Q: The target is the cyclic-phosphate processing Receiver domain-containing protein, with this sequence: MELTKRLLFLDEIRYPIEAHHYTKQDIFLRKDWHIVRNYEQFVSRILEKGLPEMISFDHDLADEHYLNPDSQEFVEKTGYDCAKWLVEYCMDNYLDLPKFYCHSMNPVGKENIESLLKNFKNY

The starting minibinder is: MSKEERRKILEPKNAKQILKNVKKGVKDFRDLVEKKGLSLEFAKIYFEQSIDESIDNANDELDRV

Here is the predicted structure of the unmutated complex.
């Protein structure tokens, strides 16, 4: 069973069918998605199970960093941070980047993630 | 994984959490169809994915033990 979840879906609250609804990408209908809900789960999954065949990223993973001046210490990591960790992990371990997609509805976040991953893949 | 191995993964602790997620999934299924007007097919897949996540989490917990 550990090898049957070949796809990794990073999203704080959604399921792949929701991403299918607005992206129209049939890949989200596959039955072998494993879901991680934050940066820590993303990193732990890859360290424990290895690289998936494909990762789909969201950018906005948490809303815990509110407009509260006293909450500076609670900066949550984003999907971009996950992508950055992934690039460093692959570089440090001489691994090729898995296939990737960004299902984020945040257009700036999507562009940042895609640019990071595409730039690494090209080198 | 055999059917027998899957039954072992559903230990009482994991079964309680799966049941909690099933109850939430049923409510979400109704809301998707009745309140948001999404298709039955969408709601069915949503429910299946939510249950599958619960089973995956239970399997991962068992693997760490």
């Amino acid at each position: 069973m550990e090898l049957t979840k070949r796809l990794l879906f990073l999203d704080e609250i959604r399921y792949p069918i929701e991403a299918h609804h607005y992206t129209k990408q049939d890949i989200f209908l596959r039955k072998d998605w494993h879901i991680v809900r934050n940066y820590e789960q993303f990193v732990s999954r890859i360290l424990e199970k290895g690289l998936p065949e494909m990762i789909s990223f969201d950018h906005d993973l948490a809303d815990e960093h509110y407009l509260n001046p006293d909450s500076q210490e609670f900066v949550e990591k984003t999907g971009y941070d996950c992508a950055k960790w992934l690039v460093e992990y692959c570089m440090d371990n001489y691994l090729d980047l898995p296939k990737f997609y960004c299902h984020s509805m945040n257009p700036v976040g999507k562009e940042n993630i895609e640019s990071l991953l595409k730039n690494f893949k090209n080198y | 994984m055999s059917k027998e191995e899957r039954r072992k993964i559903l230990e009482p602790k994991n079964a309680k959490q799966i049941l909690k997620n099933v109850k939430k999934g049923v409510k979400d299924f109704r809301d998707l169809v009745e309140k948001k007007g999404l298709s039955l097919e969408f709601a069915k897949i949503y429910f299946e994915q939510s249950i599958d996540e619960s089973i995956d989490n239970a399997n991962d917990e068992l693997d760490r033990v």

A: All the structures here, and all verdicts on whether a change helps, harms or preserves binding, come from computation rather than measurement.

Q: What do Q49F, N59E and R64K do in the binder's second helix?

A: Predicted affinity decreases. In the starting design, Q49 lies against the target's Y15, P16 and I17 and hydrogen-bonds to the backbone of I17 and F28, which a phenylalanine side chain cannot do. Binder N59 only grazes target M1, while R64 forms a salt bridge with target E48. The mutant has no reliable pose, so blaming the lost amide is an inference.

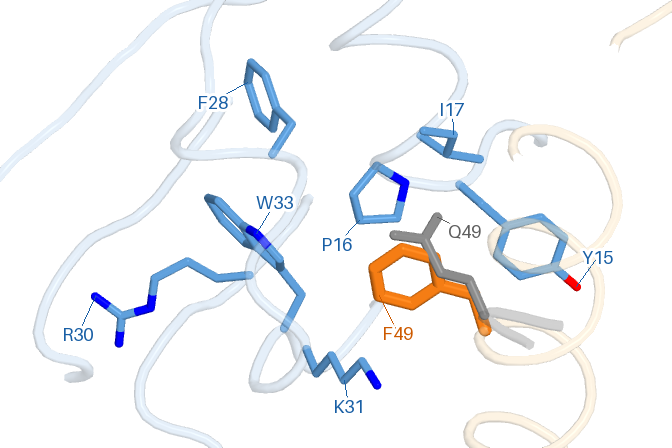
Q49F near target Y15, P16, I17 and F28, with the old side chain gray, the new one orange and target residues blue. Here and below, any dashes link polar atoms that lie close in one sampled model; some don't hold up in repeat predictions, and the text doesn't count them.

Q: And Q49W, S50P and E53Y, in the same helix?

A: The modelled interaction gets much weaker, with no dependable placement. Binder E53 normally hydrogen-bonds to target Y15, rests on Y15 and I35, and pairs with R37; tyrosine lacks the charge for that pairing. Q49's amide also goes, and proline may distort the helix where S50 touches target Y15.

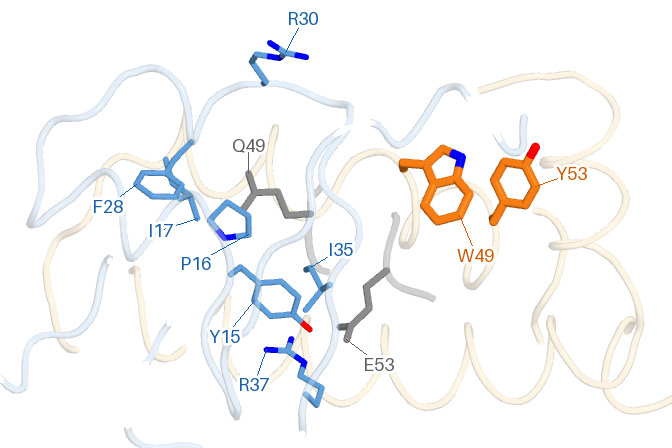
Q49W and E53Y, overlaid on the starting pose, near target Y15, I17, I35 and R37.

Q: How about F42M, I45W and E53Y?

A: This mutant comes out far behind in the prediction. Earlier in the second helix, binder F42 covers target I17, E18 and H21, and I45 also leans on I17. Swapping a flat ring for a flexible chain and adding a bulky tryptophan may spoil that fit, though no trustworthy pose shows it.

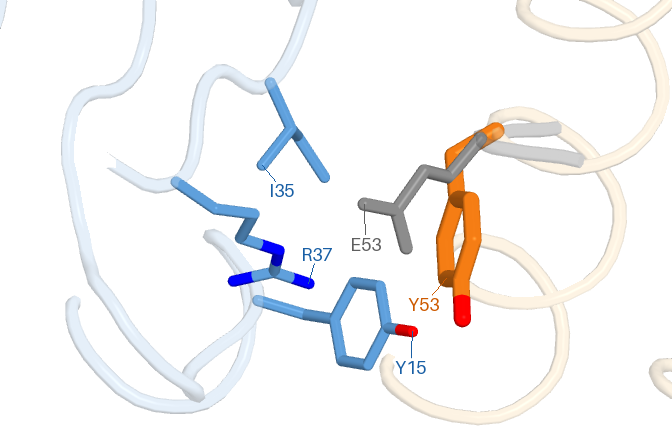
E53Y, overlaid on the starting pose, near target Y15, I35 and R37.

Q: What happens with R6W, F42Q and N57T?

A: The binder is predicted to bind much more weakly, and its position is uncertain. Neither R6, in its first helix, nor N57, in its second, has a steady target contact. That makes F42Q the likeliest cause, since a polar amide is poor cover for the target's hydrophobic I17.

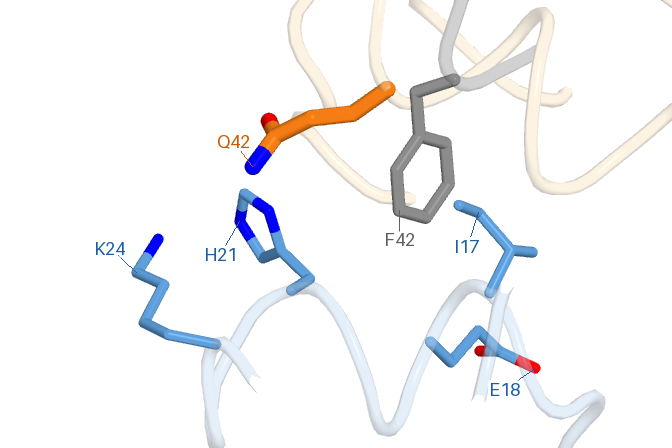
F42Q, overlaid on the starting pose, near target I17, E18 and H21.

Q: What about Q49D, E53R and D60G?

A: The combination is computed to be strongly unfavorable and yields no clear pose. Aspartate cannot ordinarily donate a hydrogen bond as Q49 can, and arginine at 53 would face the target's positive R37. Glycine gives up binder D60's salt bridge to target R45 and may loosen the helix.

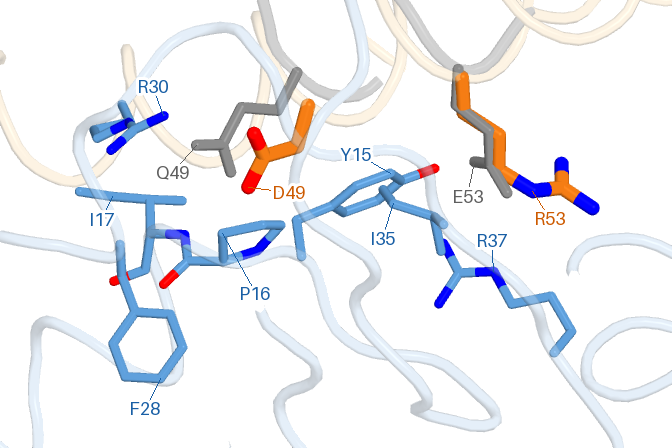
Q49D and E53R, overlaid on the starting pose, near target Y15, I17, I35 and R37.

Q: How do A15S, F42Y and E53S fare?

A: The mutant comes out behind in the prediction. Binder position 15, in the first helix, stays off the interface. Y42 keeps target I17 but loses E18 and H21, while the short, neutral S53 merely brushes target Y15 and I35 and has no salt bridge to R37. Either loss could matter.

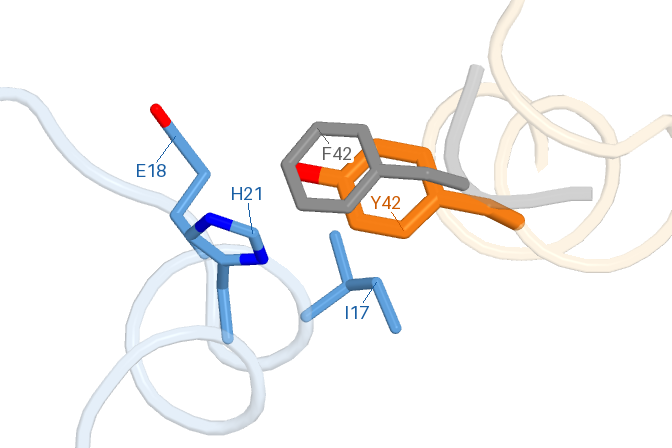
F42Y near target I17, E18 and H21.

Q: And Y46T, E53K and D56S, along the second helix?

A: Predicted affinity decreases sharply, and no pose is reliable. Threonine is probably too short to replace binder Y46 across target Y15, I17 and E18. Lysine at 53 would bring like charge toward target R37, and serine cannot keep D56's salt bridge to target K5.

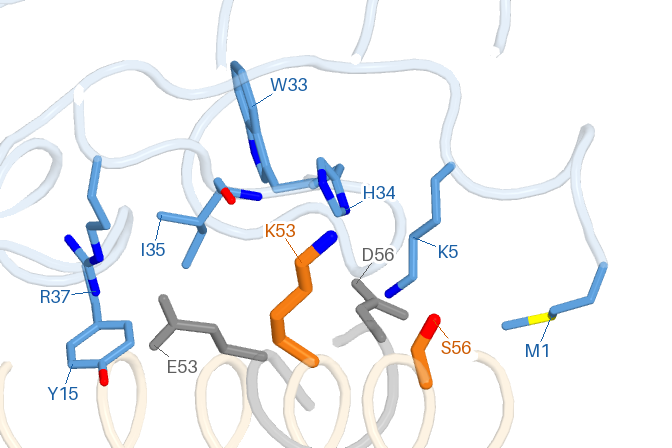
E53K and D56S, overlaid on the starting pose, near target K5, Y15, I35 and R37.

Q: What is the effect of F42K, S50Y and E53W?

A: The modelled interaction gets far weaker. The complex is too uncertain to read contacts from, but lysine would put a charge by the target's hydrophobic I17. Large rings at binder positions 50 and 53 may crowd target Y15, and the partner for R37 is gone.

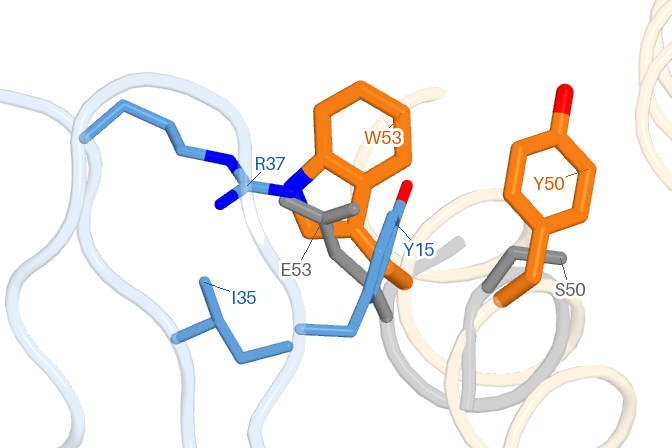
E53W and S50Y near target Y15, I35 and R37.

Q: What do F42L, Y46D and E53W give?

A: These mutations are computed to be very unfavorable, with no settled binding mode. Leucine offers less surface than binder F42, and tryptophan again removes E53's charge. Aspartate at 46 would sit near the target's negative E18, where repulsion is plausible.

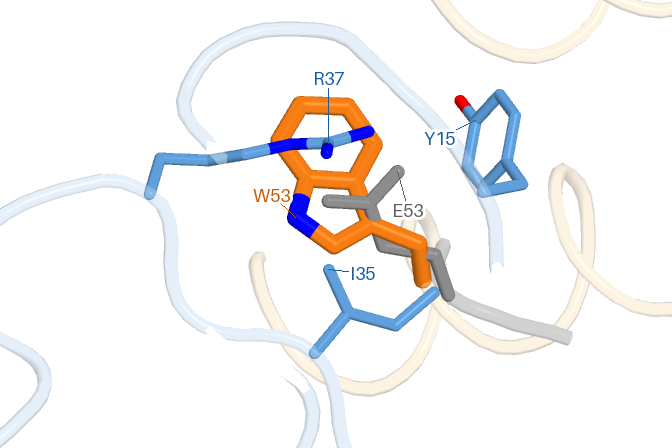
E53W near target Y15, I35 and R37.

Q: How about R6K, Y46R and N59E?

A: Predicted affinity increases, and this mutant becomes the current lead. Binder R46 still lies along target Y15 and I17 and adds a salt bridge to E18, so its long stem and positive tip suit this mixed patch. K6 and E59 have no steady target contacts, and Q49 loses its bond to the target's F28 backbone. The new bridge is the likeliest benefit, although Y46R is not tested alone.

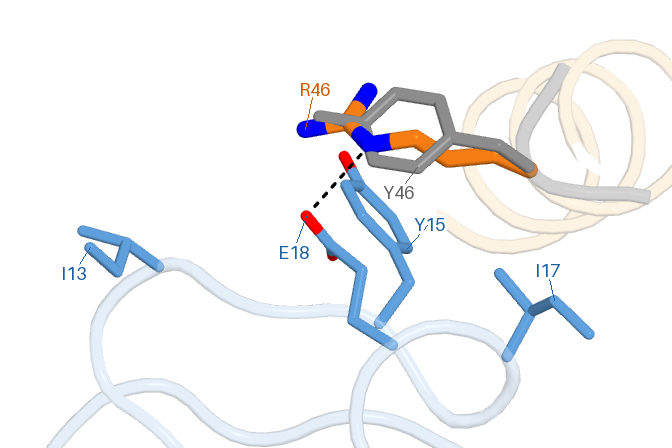
Y46R near target Y15, I17 and E18.

Q: On that lead, what do I9E, N14L and K23E do in the binder's first helix?

A: The mutant is predicted to bind more tightly and takes over as the current lead, keeping the earlier mutations. None of these positions steadily touches the target before or after, so contacts do not explain the gain. An effect on the binder's own fold or overall charge is possible.

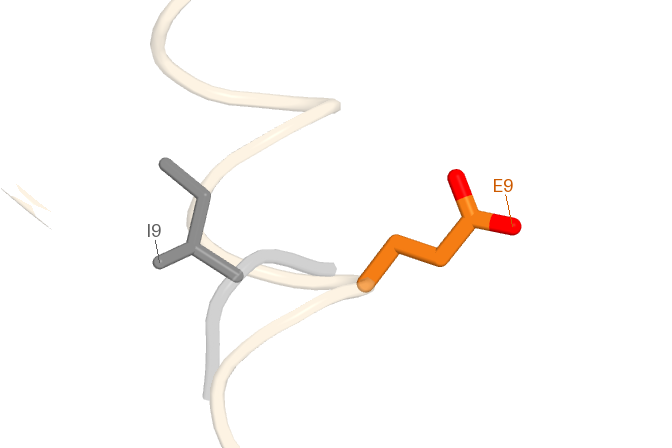
I9E, with the earlier binder overlaid on the mutant's pose and no target residue near enough to draw.

Q: What about F42Y, R46M and Q49N?

A: This mutant falls far behind the current lead in the prediction. Binder M46 still rests on target Y15, I17 and E18, but cannot form the salt bridge. Y42 loses contact with target E18, and the shorter N49 keeps its bond to the I17 backbone while no longer packing against that residue.

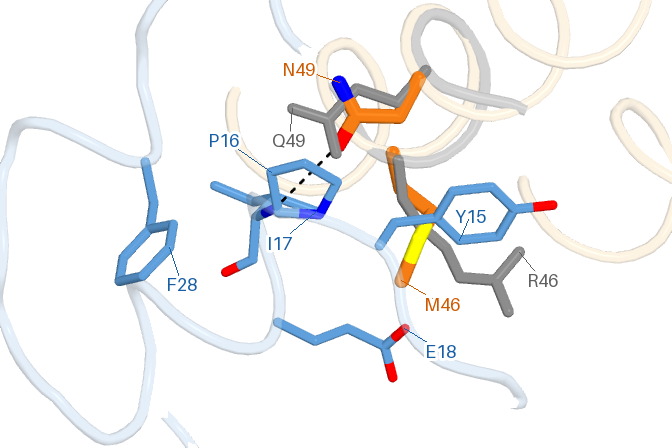
Q49N and R46M near target Y15, P16, I17 and E18.

Q: And F42A, R46F and D60E?

A: The modelled interaction gets much weaker. Binder A42 hardly reaches target I17, and F46 preserves packing but not the bridge to target E18. E60 retains the pairing with target R45 and adds a hydrogen bond to H34, so the damage probably comes from positions 42 and 46.

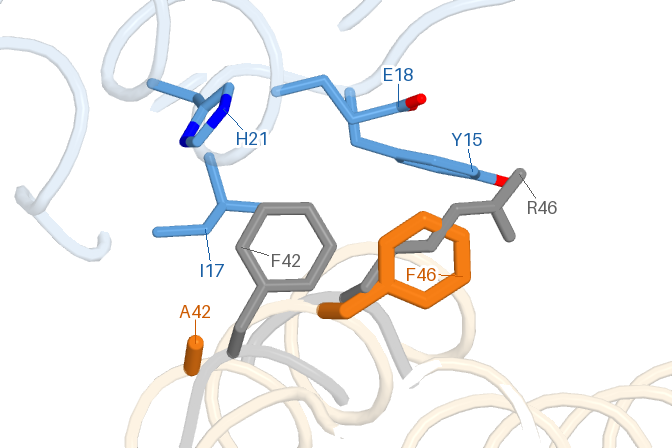
R46F and F42A near target Y15, I17, E18 and H21.

Q: What happens with L38M, in the binder's loop, plus E53D and D60S?

A: Predicted affinity is essentially unchanged, and the current lead stays. Binder D53 loses the hydrogen bond to target Y15 but keeps the packing and the R37 bridge. S60 gives up the bridge to target R45, while M38 sits more fully on target H21 and binder D56 gains a hydrogen bond to H34. Gains and losses may cancel.

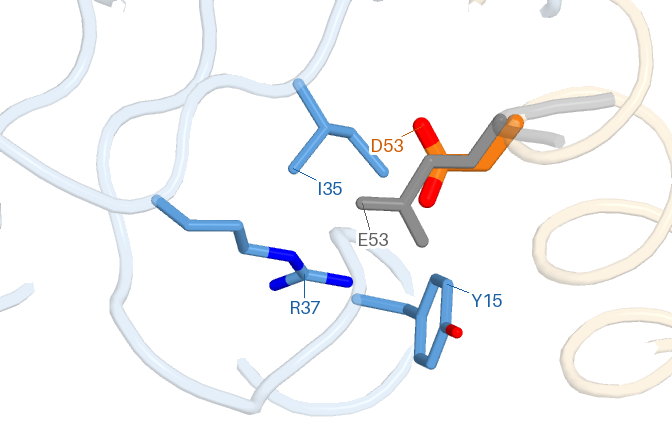
E53D near target Y15, I35 and R37.

Q: How do L38E, E48Q and Q49Y compare?

A: They are computed to be unfavorable. Binder E38 only skims target H21, as leucine does, and neutral Q48 loses the salt bridge to target K31. Y49 leaves target I17 and reaches K31, W33 and I35, bonding to the backbone of R30 and W33. Binder E53 and D56 lose packing, suggesting that the large ring unsettles the helix's fit.

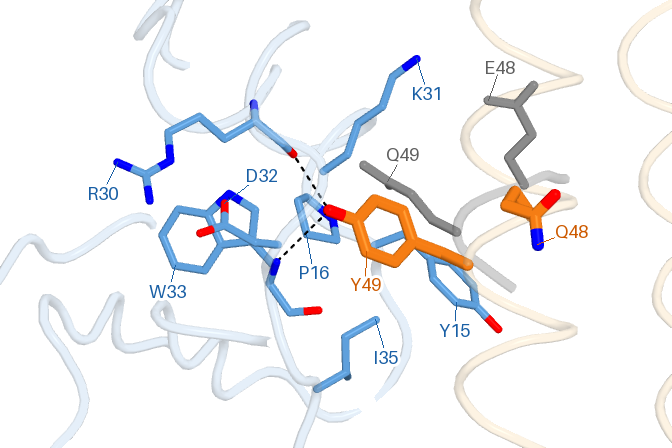
Q49Y and E48Q near target Y15, P16, R30, K31, W33 and I35.

Q: What do Q49S, E53D and R64K do?

A: The mutant is predicted to bind far more weakly. Binder S49 touches only target Y15, losing the I17 backbone bond. D53 holds target I35 and R37 but not Y15, K64 scarcely reaches target E48, and binder D60 loses its bridge to R45. Since E53D is tolerated in another combination, Q49S and R64K are the stronger suspects.

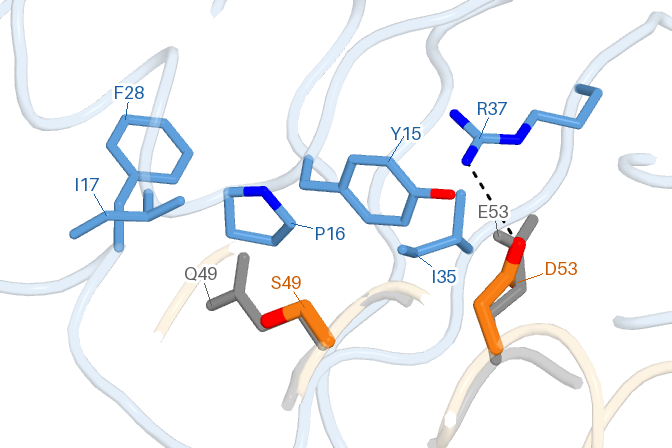
E53D and Q49S near target Y15, I17, I35 and R37.

Q: And L38Q, F42M and E53A?

A: Predicted affinity decreases steeply. Binder Q38 remains marginal at target H21, M42 just grazes I17, and A53 keeps only I35. Binder D60 gains a hydrogen bond to target H34, but D56 loses its packing on K5 and binder K44 nears the like-charged K31. Losing both the ring at 42 and the acid at 53 probably dominates.

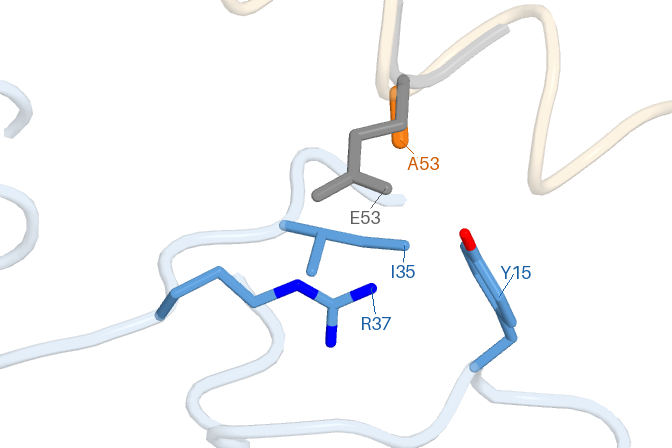
E53A near target Y15, I35 and R37.

Q: How about Q49N, D56E and R64K?

A: The modelled interaction gets weaker. Binder N49 keeps the backbone bond to target I17 but packs only on Y15. The longer E56 trades its bridge to target K5 for one to R45 and a hydrogen bond to H34. K64 barely meets target E48, and binder D63 loses its bridge to K49, so the helix end seems less well held.

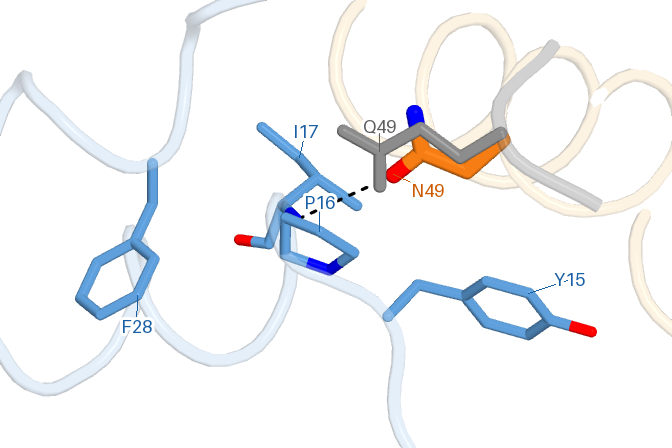
Q49N near target Y15, P16 and I17.

Q: What is the result of I45M, S50N and E53D?

A: The mutant comes out behind in the prediction. Binder M45 adds target L29 to its I17 contact, and N50 gains a hydrogen bond to target Y15 as D53 loses one. Binder D56 stops packing on target K5. These mixed changes do not clearly explain the decline.

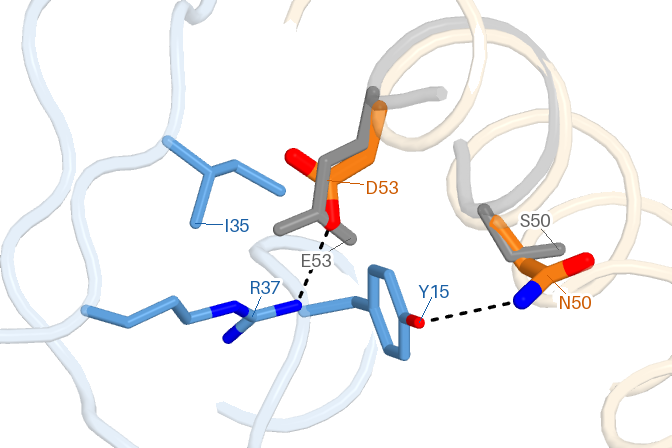
E53D and S50N near target Y15, I35 and R37.

Q: Which design is best overall?

A: The current lead, carrying R6K, I9E, N14L, K23E, Y46R and N59E, comes out far ahead of the start in the prediction, with a confidently modelled interface. Its sequence is: MSKEEKRKELEPKLAKQILKNVEKGVKDFRDLVEKKGLSLEFAKIRFEQSIDESIDNAEDELDRV

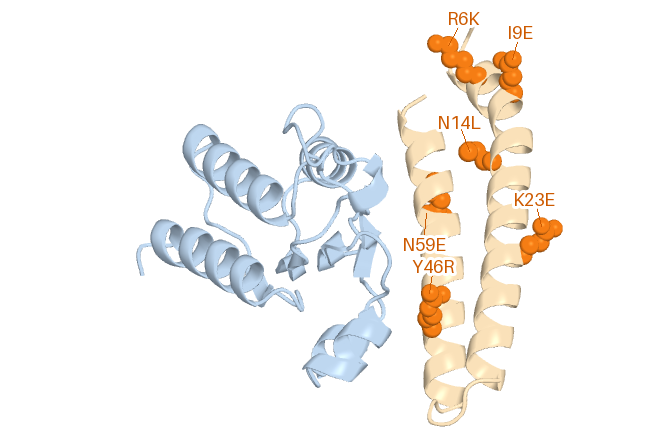
The final complex, with the target pale blue, the binder pale orange and side chains that differ from the start as orange spheres.

Q: What does this target want from a binder?

A: The predictions favor a helix that covers the target's Y15 and I17 and matches the surrounding charges. On the binder, that means phenylalanine at 42 and isoleucine at 45 over target I17, arginine at 46 for target E18, glutamine at 49 for the I17 backbone, and a small serine at 50 beside Y15. Position 53 favors an acid facing target R37, with glutamate also bonding to Y15.

Binder E48 pairs with target K31, D52 and D56 with K5, D60 with R45, D63 with K49, and R64 with E48, though the bridge at 60 appears expendable in one combination.

The predictions discourage replacing F42 or Q49, removing the positive charge at 46 or the negative one at 53, and crowding Y15 with large rings. Because the mutations come in groups, these preferences are inferences from patterns across mutants.